User: What chemical problem does this site on LYR motif-containing protein 9, from Digenea, pose for an antibody Fv?

Target: MSTPRTPLGLYLYLLRKVRQLPPDVQEHYRHHIRQQFNSHADEDDAGRIQQIIHKAVDDMNWLLKKVRIEFTKNLF

Starting Fv: VH: QVQLQQPGAELVKPGASVKMSCKASGYNILVGAITWVKQRPGQGLEWIGDIFPGDGSTNYNEKFKSKATLTVDTSSSTAYMQLRSLTSEDSAVYYCARLTALSEFLAAAMDYWGQGTSVTVSS VL: DIVLTQSPVSLAVSLGQRATISCRASESLDFFGVNDLYWYQQKPGQAPKLLIYRASRLASGIPARFSGSGSRTDFTLTIHPVEADDVATYYCQQGRRGPLTFGGGTKLEIK

Expert: The site is mostly helical and mixes greasy side chains with lysines, arginine and acids. A binder has to cover the nonpolar patches without burying charges unpaired. All structures and outcomes here come from a structural model, so they are plausible predictions that remain untested. Numbering runs sequentially along each chain; binder residues are marked VH or VL, and the rest are the target's.

User: What does F to W do at both positions 52 and 105 of VH?

Expert: VH F52, in CDR-H2, lies against K65, R68 and I69, and VH F105, in CDR-H3, against V25. The mutant ranks far worse, so the starting design remains the incumbent. No reliable binding mode emerges. The larger rings may not fit, though either replacement could be responsible.

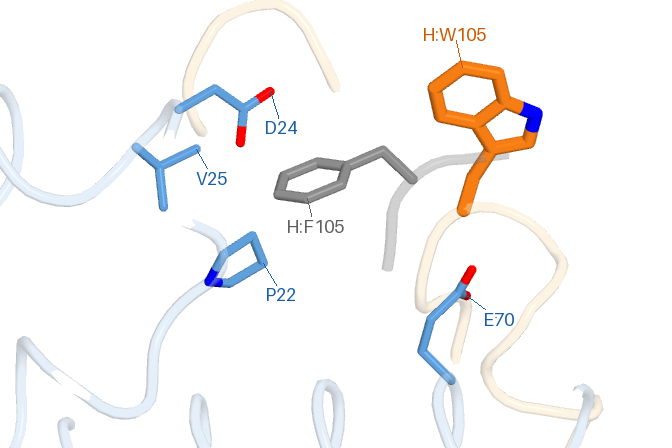
F to W at VH position 105 near target P22, D24, V25 and E70, with designs superimposed, the old side chain gray, the new one orange and the target blue. Each close-up shows one of several predicted models, with close polar atoms joined by dashes; the text counts only contacts that most of the models share.

User: How about V to F at position 34 and G to P at position 98, both in VL?

Expert: VL V34 has no lasting contact, and VL G98 only grazes W62. The modelled interface improves, making this the incumbent. VL F34 reaches H28, VL P98 rests on W62, and VL F32 gains a backbone hydrogen bond to H28, although VL R97 loses its salt bridge to D59. Both new rings plausibly cover aromatic surface, but their contributions cannot be separated.

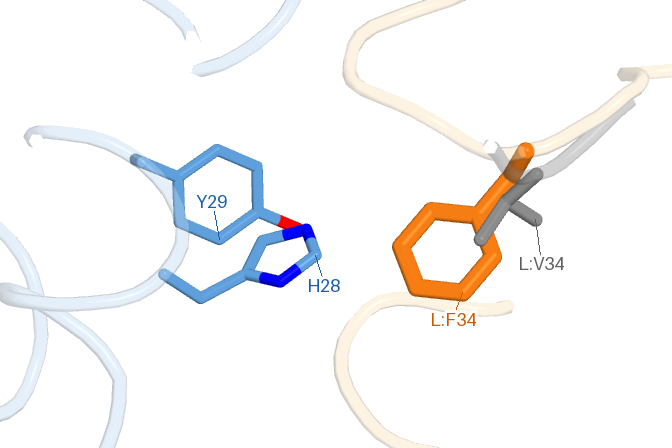
V to F at VL position 34 beside target H28 and Y29, with designs superimposed.

User: And G to Y at position 54 with S to R at position 103, in VH?

Expert: VH G54 makes no consistent contact, while VH S103 brushes K73. The mutant ties with the incumbent and is not kept. VH Y54 covers T72 and L75, VH R103 finds no regular partner, and VH S57 loses its hydrogen bond to R68. Gains and losses may cancel.

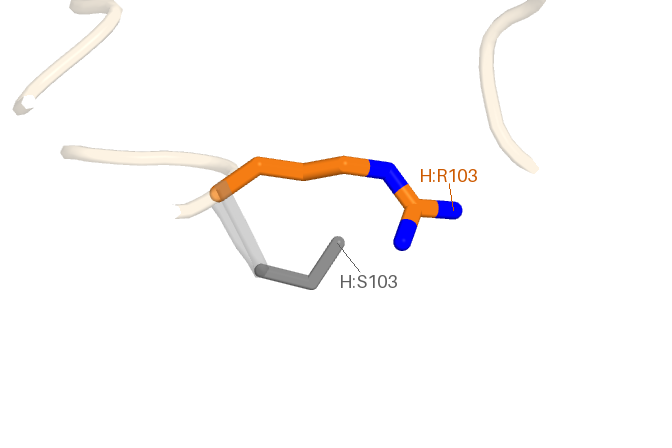
S to R at VH position 103, with no target residue close enough to draw.

User: What about V to T at position 31 of VH?

Expert: VH V31, in CDR-H1, touches F76. The ranking is essentially unchanged, and the incumbent stays. Threonine leans on K73 instead; being shaped like valine, it probably trades one modest contact for another.

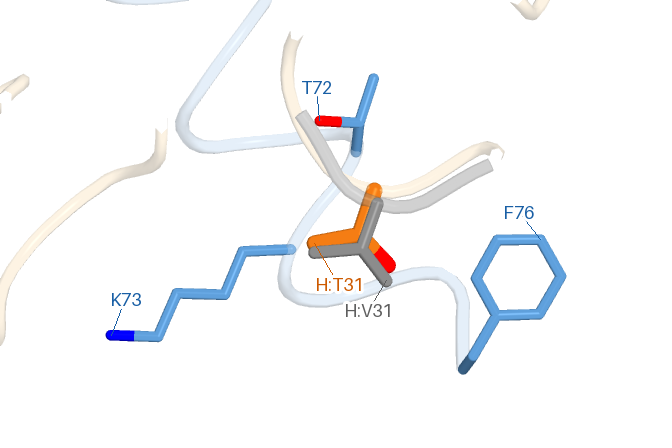
V to T at VH position 31 among target T72, K73 and F76.

User: Take L to Y at position 106 of VH with F to I at position 31 of VL.

Expert: VH L106 sits among Y29, V67 and E70, while VL F31 spans D59, W62, L63 and K66. The calculation strongly disfavors the pair, so it is dropped. The model cannot place this Fv with confidence. Tyrosine may crowd the leucine's niche, or isoleucine may cover too little.

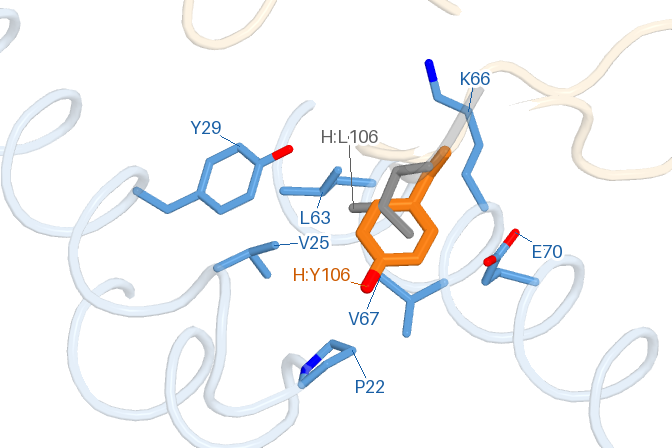
L to Y at VH position 106, surrounded by target P22, V25, Y29, L63, K66, V67 and E70.

User: What follows from D to T at position 36 and R to L at position 97 of VL?

Expert: VL D36 forms a salt bridge with K66, and VL R97 only skims W62. This mutant is far inferior by the score and is discarded. It has no dependable docking geometry. Leaving K66 without its acid is a likely cause, but the replacements are not tested apart.

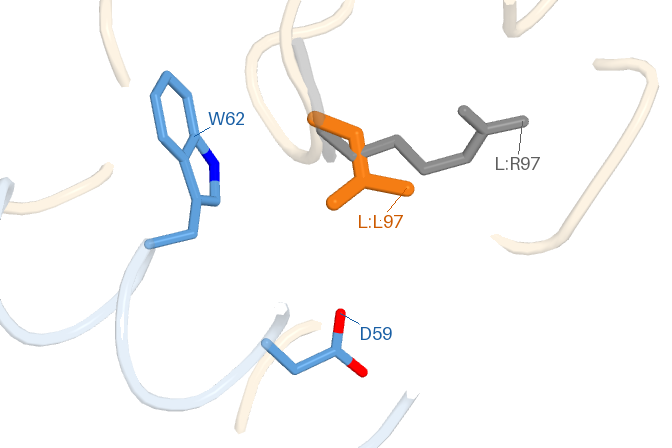
R to L at VL position 97 near target D59 and W62, with designs superimposed.

User: How does L to K at position 30 of VH fare?

Expert: VH L30 rests against F76. The mutant ranks about level, leaving the incumbent in place. Lysine keeps that contact, presumably through its hydrocarbon stem, with the charge free to face water.

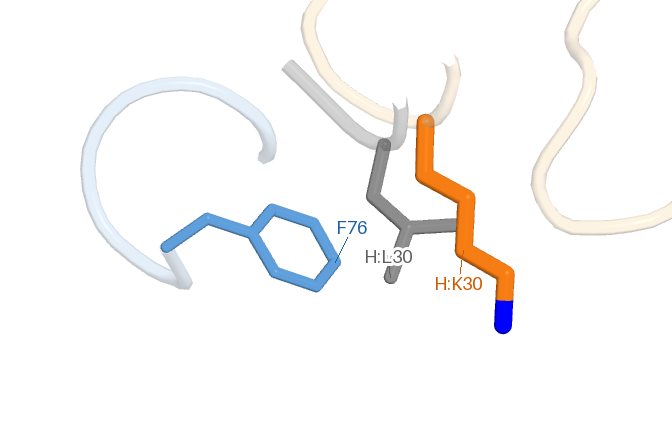
L to K at VH position 30 next to target F76.

User: And G to E at position 32 of VH?

Expert: The backbone of VH G32 hydrogen-bonds to T72. The modelled interface deteriorates, so glycine stays. Glutamate forms a salt bridge with K73, but the T72 bond goes, as do the contacts of VH N28 with F76 and VH F52 with K65. Making room for a side chain seems to cost more than the ion pair returns.

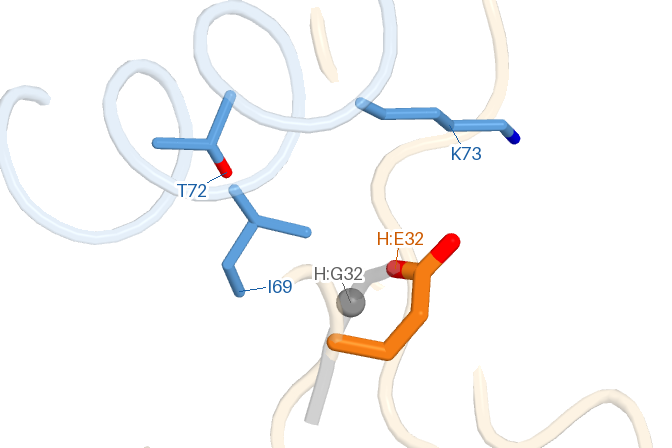
G to E at VH position 32 near target I69, T72 and K73.

User: What does P to L at position 98 of VL do?

Expert: VL P98, in CDR-L3, lies on W62. Leucine ranks worse and is not adopted. It still touches W62, and VL R97 regains D59, but VL F32 and VL F34 lose H28, and VH D50 loses its salt bridge to K65. Proline's rigidity may help set how VL sits on the target.

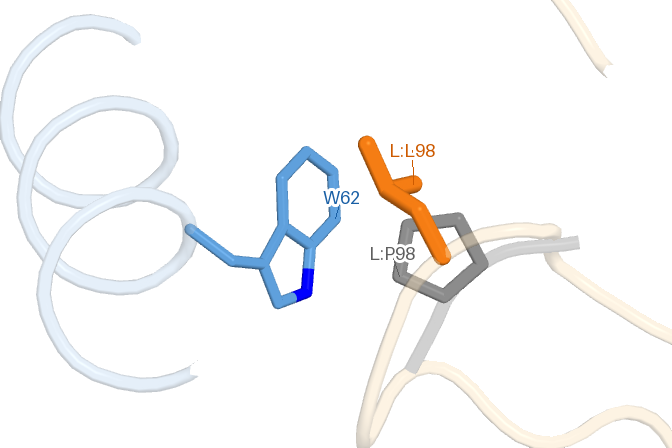
P to L at VL position 98 against target W62.

User: Consider D to H at position 55 of VH.

Expert: VH D55 makes a salt bridge with R68. The mutant is heavily disfavored by the calculation, and aspartate is retained. No convincing complex is predicted. As the only replacement, it suggests that this design depends on a negative charge facing R68, which histidine cannot supply.

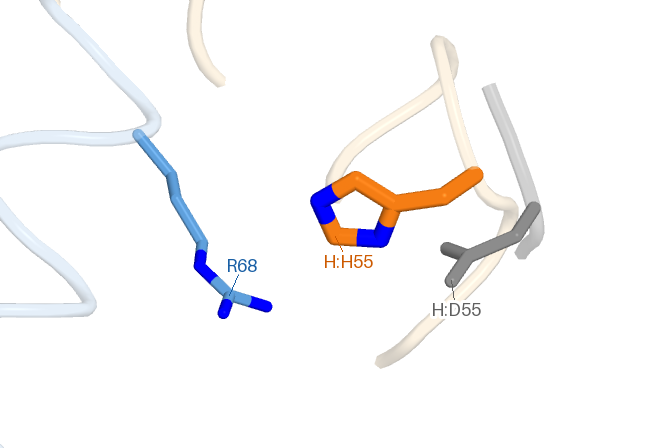
D to H at VH position 55 beside target R68.

User: What about L to N at position 30 of VH with F to M at position 31 of VL?

Expert: VH L30 contacts F76, and VL F31 contacts D59, W62, L63 and K66. The pair ranks far worse and is set aside. Its placement on the target is uncertain. Since VH position 30 tolerates lysine, suspicion falls on the lost ring, though the shorter asparagine could also matter.

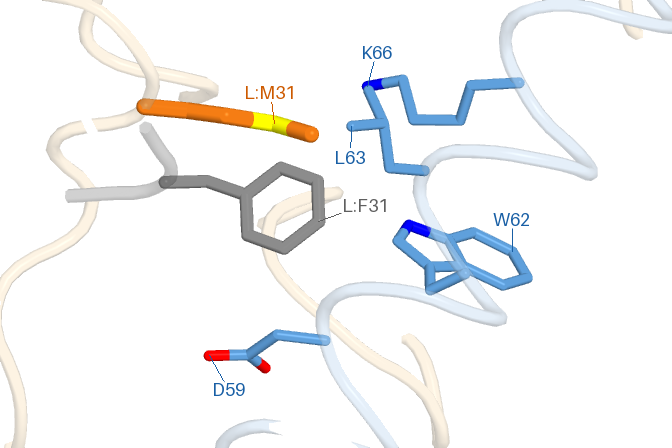
F to M at VL position 31 among target D59, W62, L63 and K66.

User: And F to M at position 31 with R to W at position 96, both in VL?

Expert: VL F31 has those same neighbors. VL R96 pairs with D59, hydrogen-bonds to W62 through the backbone, and sits near the like charge of K55. By the score the mutant is greatly inferior, so the incumbent holds. Again no trustworthy pose appears. Removing both a ring and a salt bridge around D59 could explain it, without singling out either.

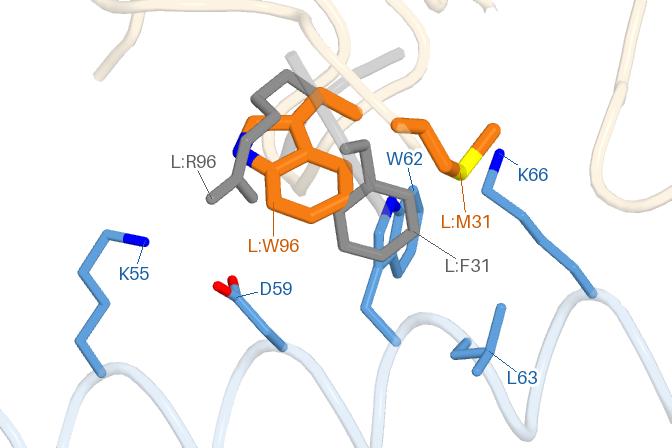
F to M at position 31 and R to W at position 96 of VL, near target K55, D59, W62, L63 and K66, with designs superimposed.

User: What happens with V to T at position 31 and A to V at position 101 of VH?

Expert: VH V31 touches F76; VH A101 touches E70 and K73, with a backbone hydrogen bond to the latter. The calculation favors this mutant, which becomes the incumbent. VH T31 meets T72, K73 and F76, while VH V101 keeps the hydrogen bond and reaches I69. VH N59 gains a hydrogen bond to K65 as VH D50 loses its salt bridge there. Threonine alone is neutral, so valine's added nonpolar bulk probably makes the difference, alone or together with it.

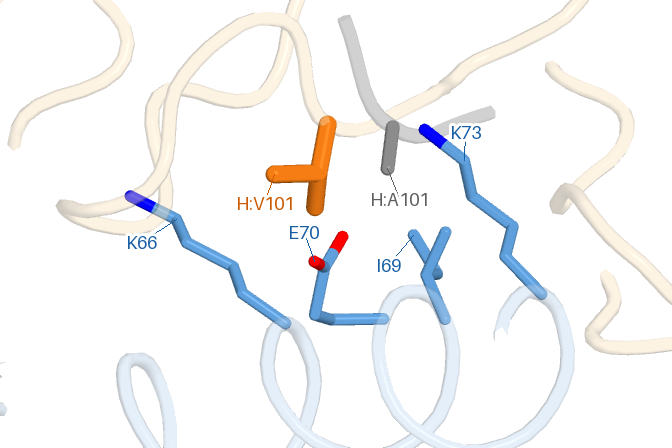
A to V at VH position 101 near target K66, I69, E70 and K73.

User: How about T to A at position 31 of VH with L to D at position 100 of VL?

Expert: VH T31 nestles against T72, K73 and F76, and VL L100 against W62. The modelled interface deteriorates, and neither replacement is kept. Both new residues only graze those partners. Alanine is probably too short, and aspartate a poor match for an indole face; either may account for the decline.

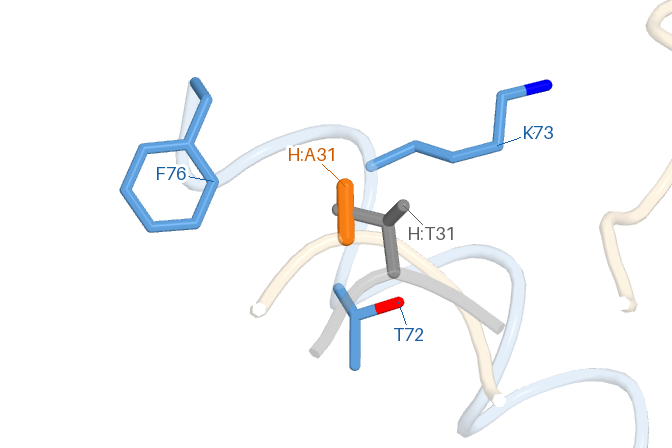
T to A at VH position 31 beside target T72, K73 and F76.

User: And F to L at position 105 of VH with G to N at position 95 of VL?

Expert: VH F105 lies on V25 and H28, with a backbone hydrogen bond to Y29, while VL G95 has one to W62. The mutant is inferior by the score, so the incumbent stands. The new residues preserve all these interactions, and the contacts leave the result unexplained.

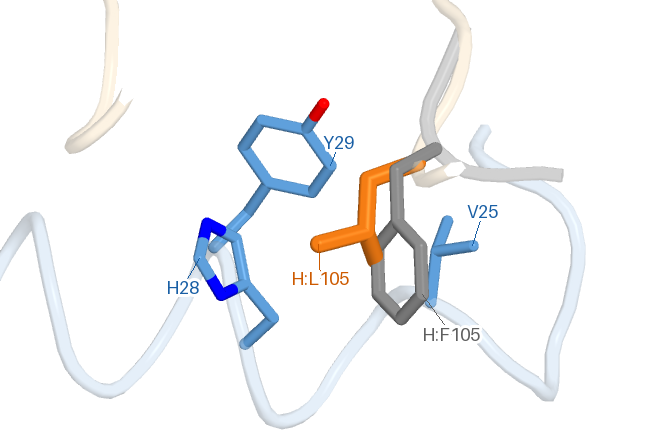
F to L at VH position 105 near target V25, H28 and Y29.

User: What does F to V at position 31 of VL do?

Expert: In this incumbent, VL F31 covers D59, W62 and L63. Valine ranks far worse and is rejected. It keeps no stable contact, and the interface rearranges, with VH F52 and VH L99 now meeting W62. This lone replacement suggests that the broad ring anchors CDR-L1, consistent with the mutants carrying isoleucine or methionine here.

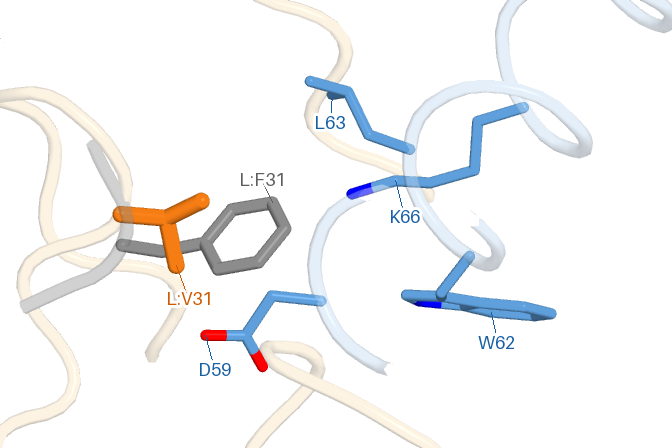
F to V at VL position 31 among target D59, W62, L63 and K66.

User: What about G to Y at position 54 of VH by itself?

Expert: VH G54 has no regular target partner. The mutant is superior by the score and takes over as the incumbent. VH Y54 lies across T72 and L75, and VH F52 shifts from K65 to T72. The ring probably covers otherwise unused surface. The earlier tie involved both VH R103 and a different incumbent, so either could have masked the benefit.

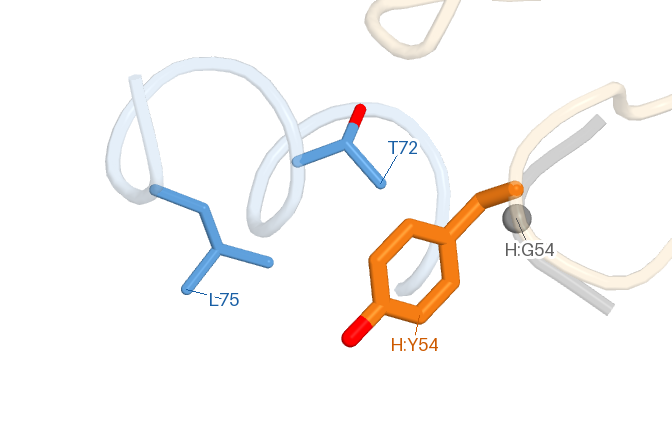
G to Y at VH position 54 against target T72 and L75.

User: Which design is best overall?

Expert: That mutant, which ranks far better than the start and has a confidently predicted interface. It carries T31, Y54 and V101 in VH, and F34 and P98 in VL.

Final Fv: VH: QVQLQQPGAELVKPGASVKMSCKASGYNILTGAITWVKQRPGQGLEWIGDIFPYDGSTNYNEKFKSKATLTVDTSSSTAYMQLRSLTSEDSAVYYCARLTVLSEFLAAAMDYWGQGTSVTVSS VL: DIVLTQSPVSLAVSLGQRATISCRASESLDFFGFNDLYWYQQKPGQAPKLLIYRASRLASGIPARFSGSGSRTDFTLTIHPVEADDVATYYCQQGRRPPLTFGGGTKLEIK

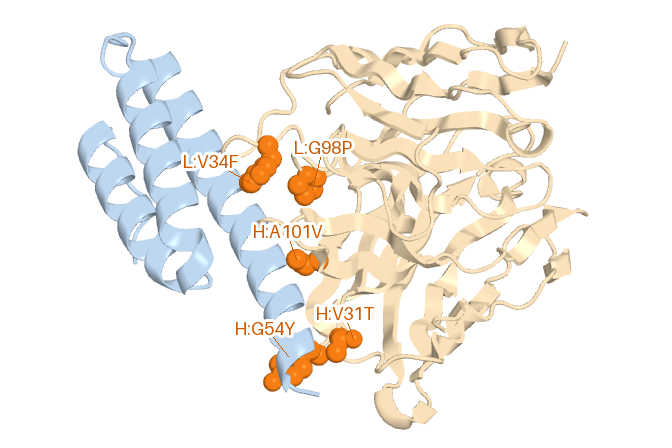
The whole final complex, with the target pale blue, the binder pale orange and side chains that differ from the start as orange spheres.

User: What does this target want from a binder?

Expert: The predictions favor broad nonpolar coverage. The clearest needs are phenylalanine at VL position 31 over W62 and L63, proline at VL position 98 beside W62, and tyrosine at VH position 54 over T72 and L75. Support is less direct for aromatic VL F34 at H28, nonpolar VL L100 at W62, and compact, branched VH T31 and VH V101 along the stretch from I69 to F76. VH F52, VH F105 and VH L106 also carry the interface and seem best left at their present sizes.

Among charges, the predictions favor keeping VH D55, although its bridge to R68 is not evident in the final model, and more tentatively VL D36 facing K66 and VL R96 facing D59. VH position 30 accepts leucine or lysine. The calculations argue against shrinking the VL F31 ring, loosening the VL P98 turn, or giving up VH G32 for a salt bridge that disturbs the neighboring contacts.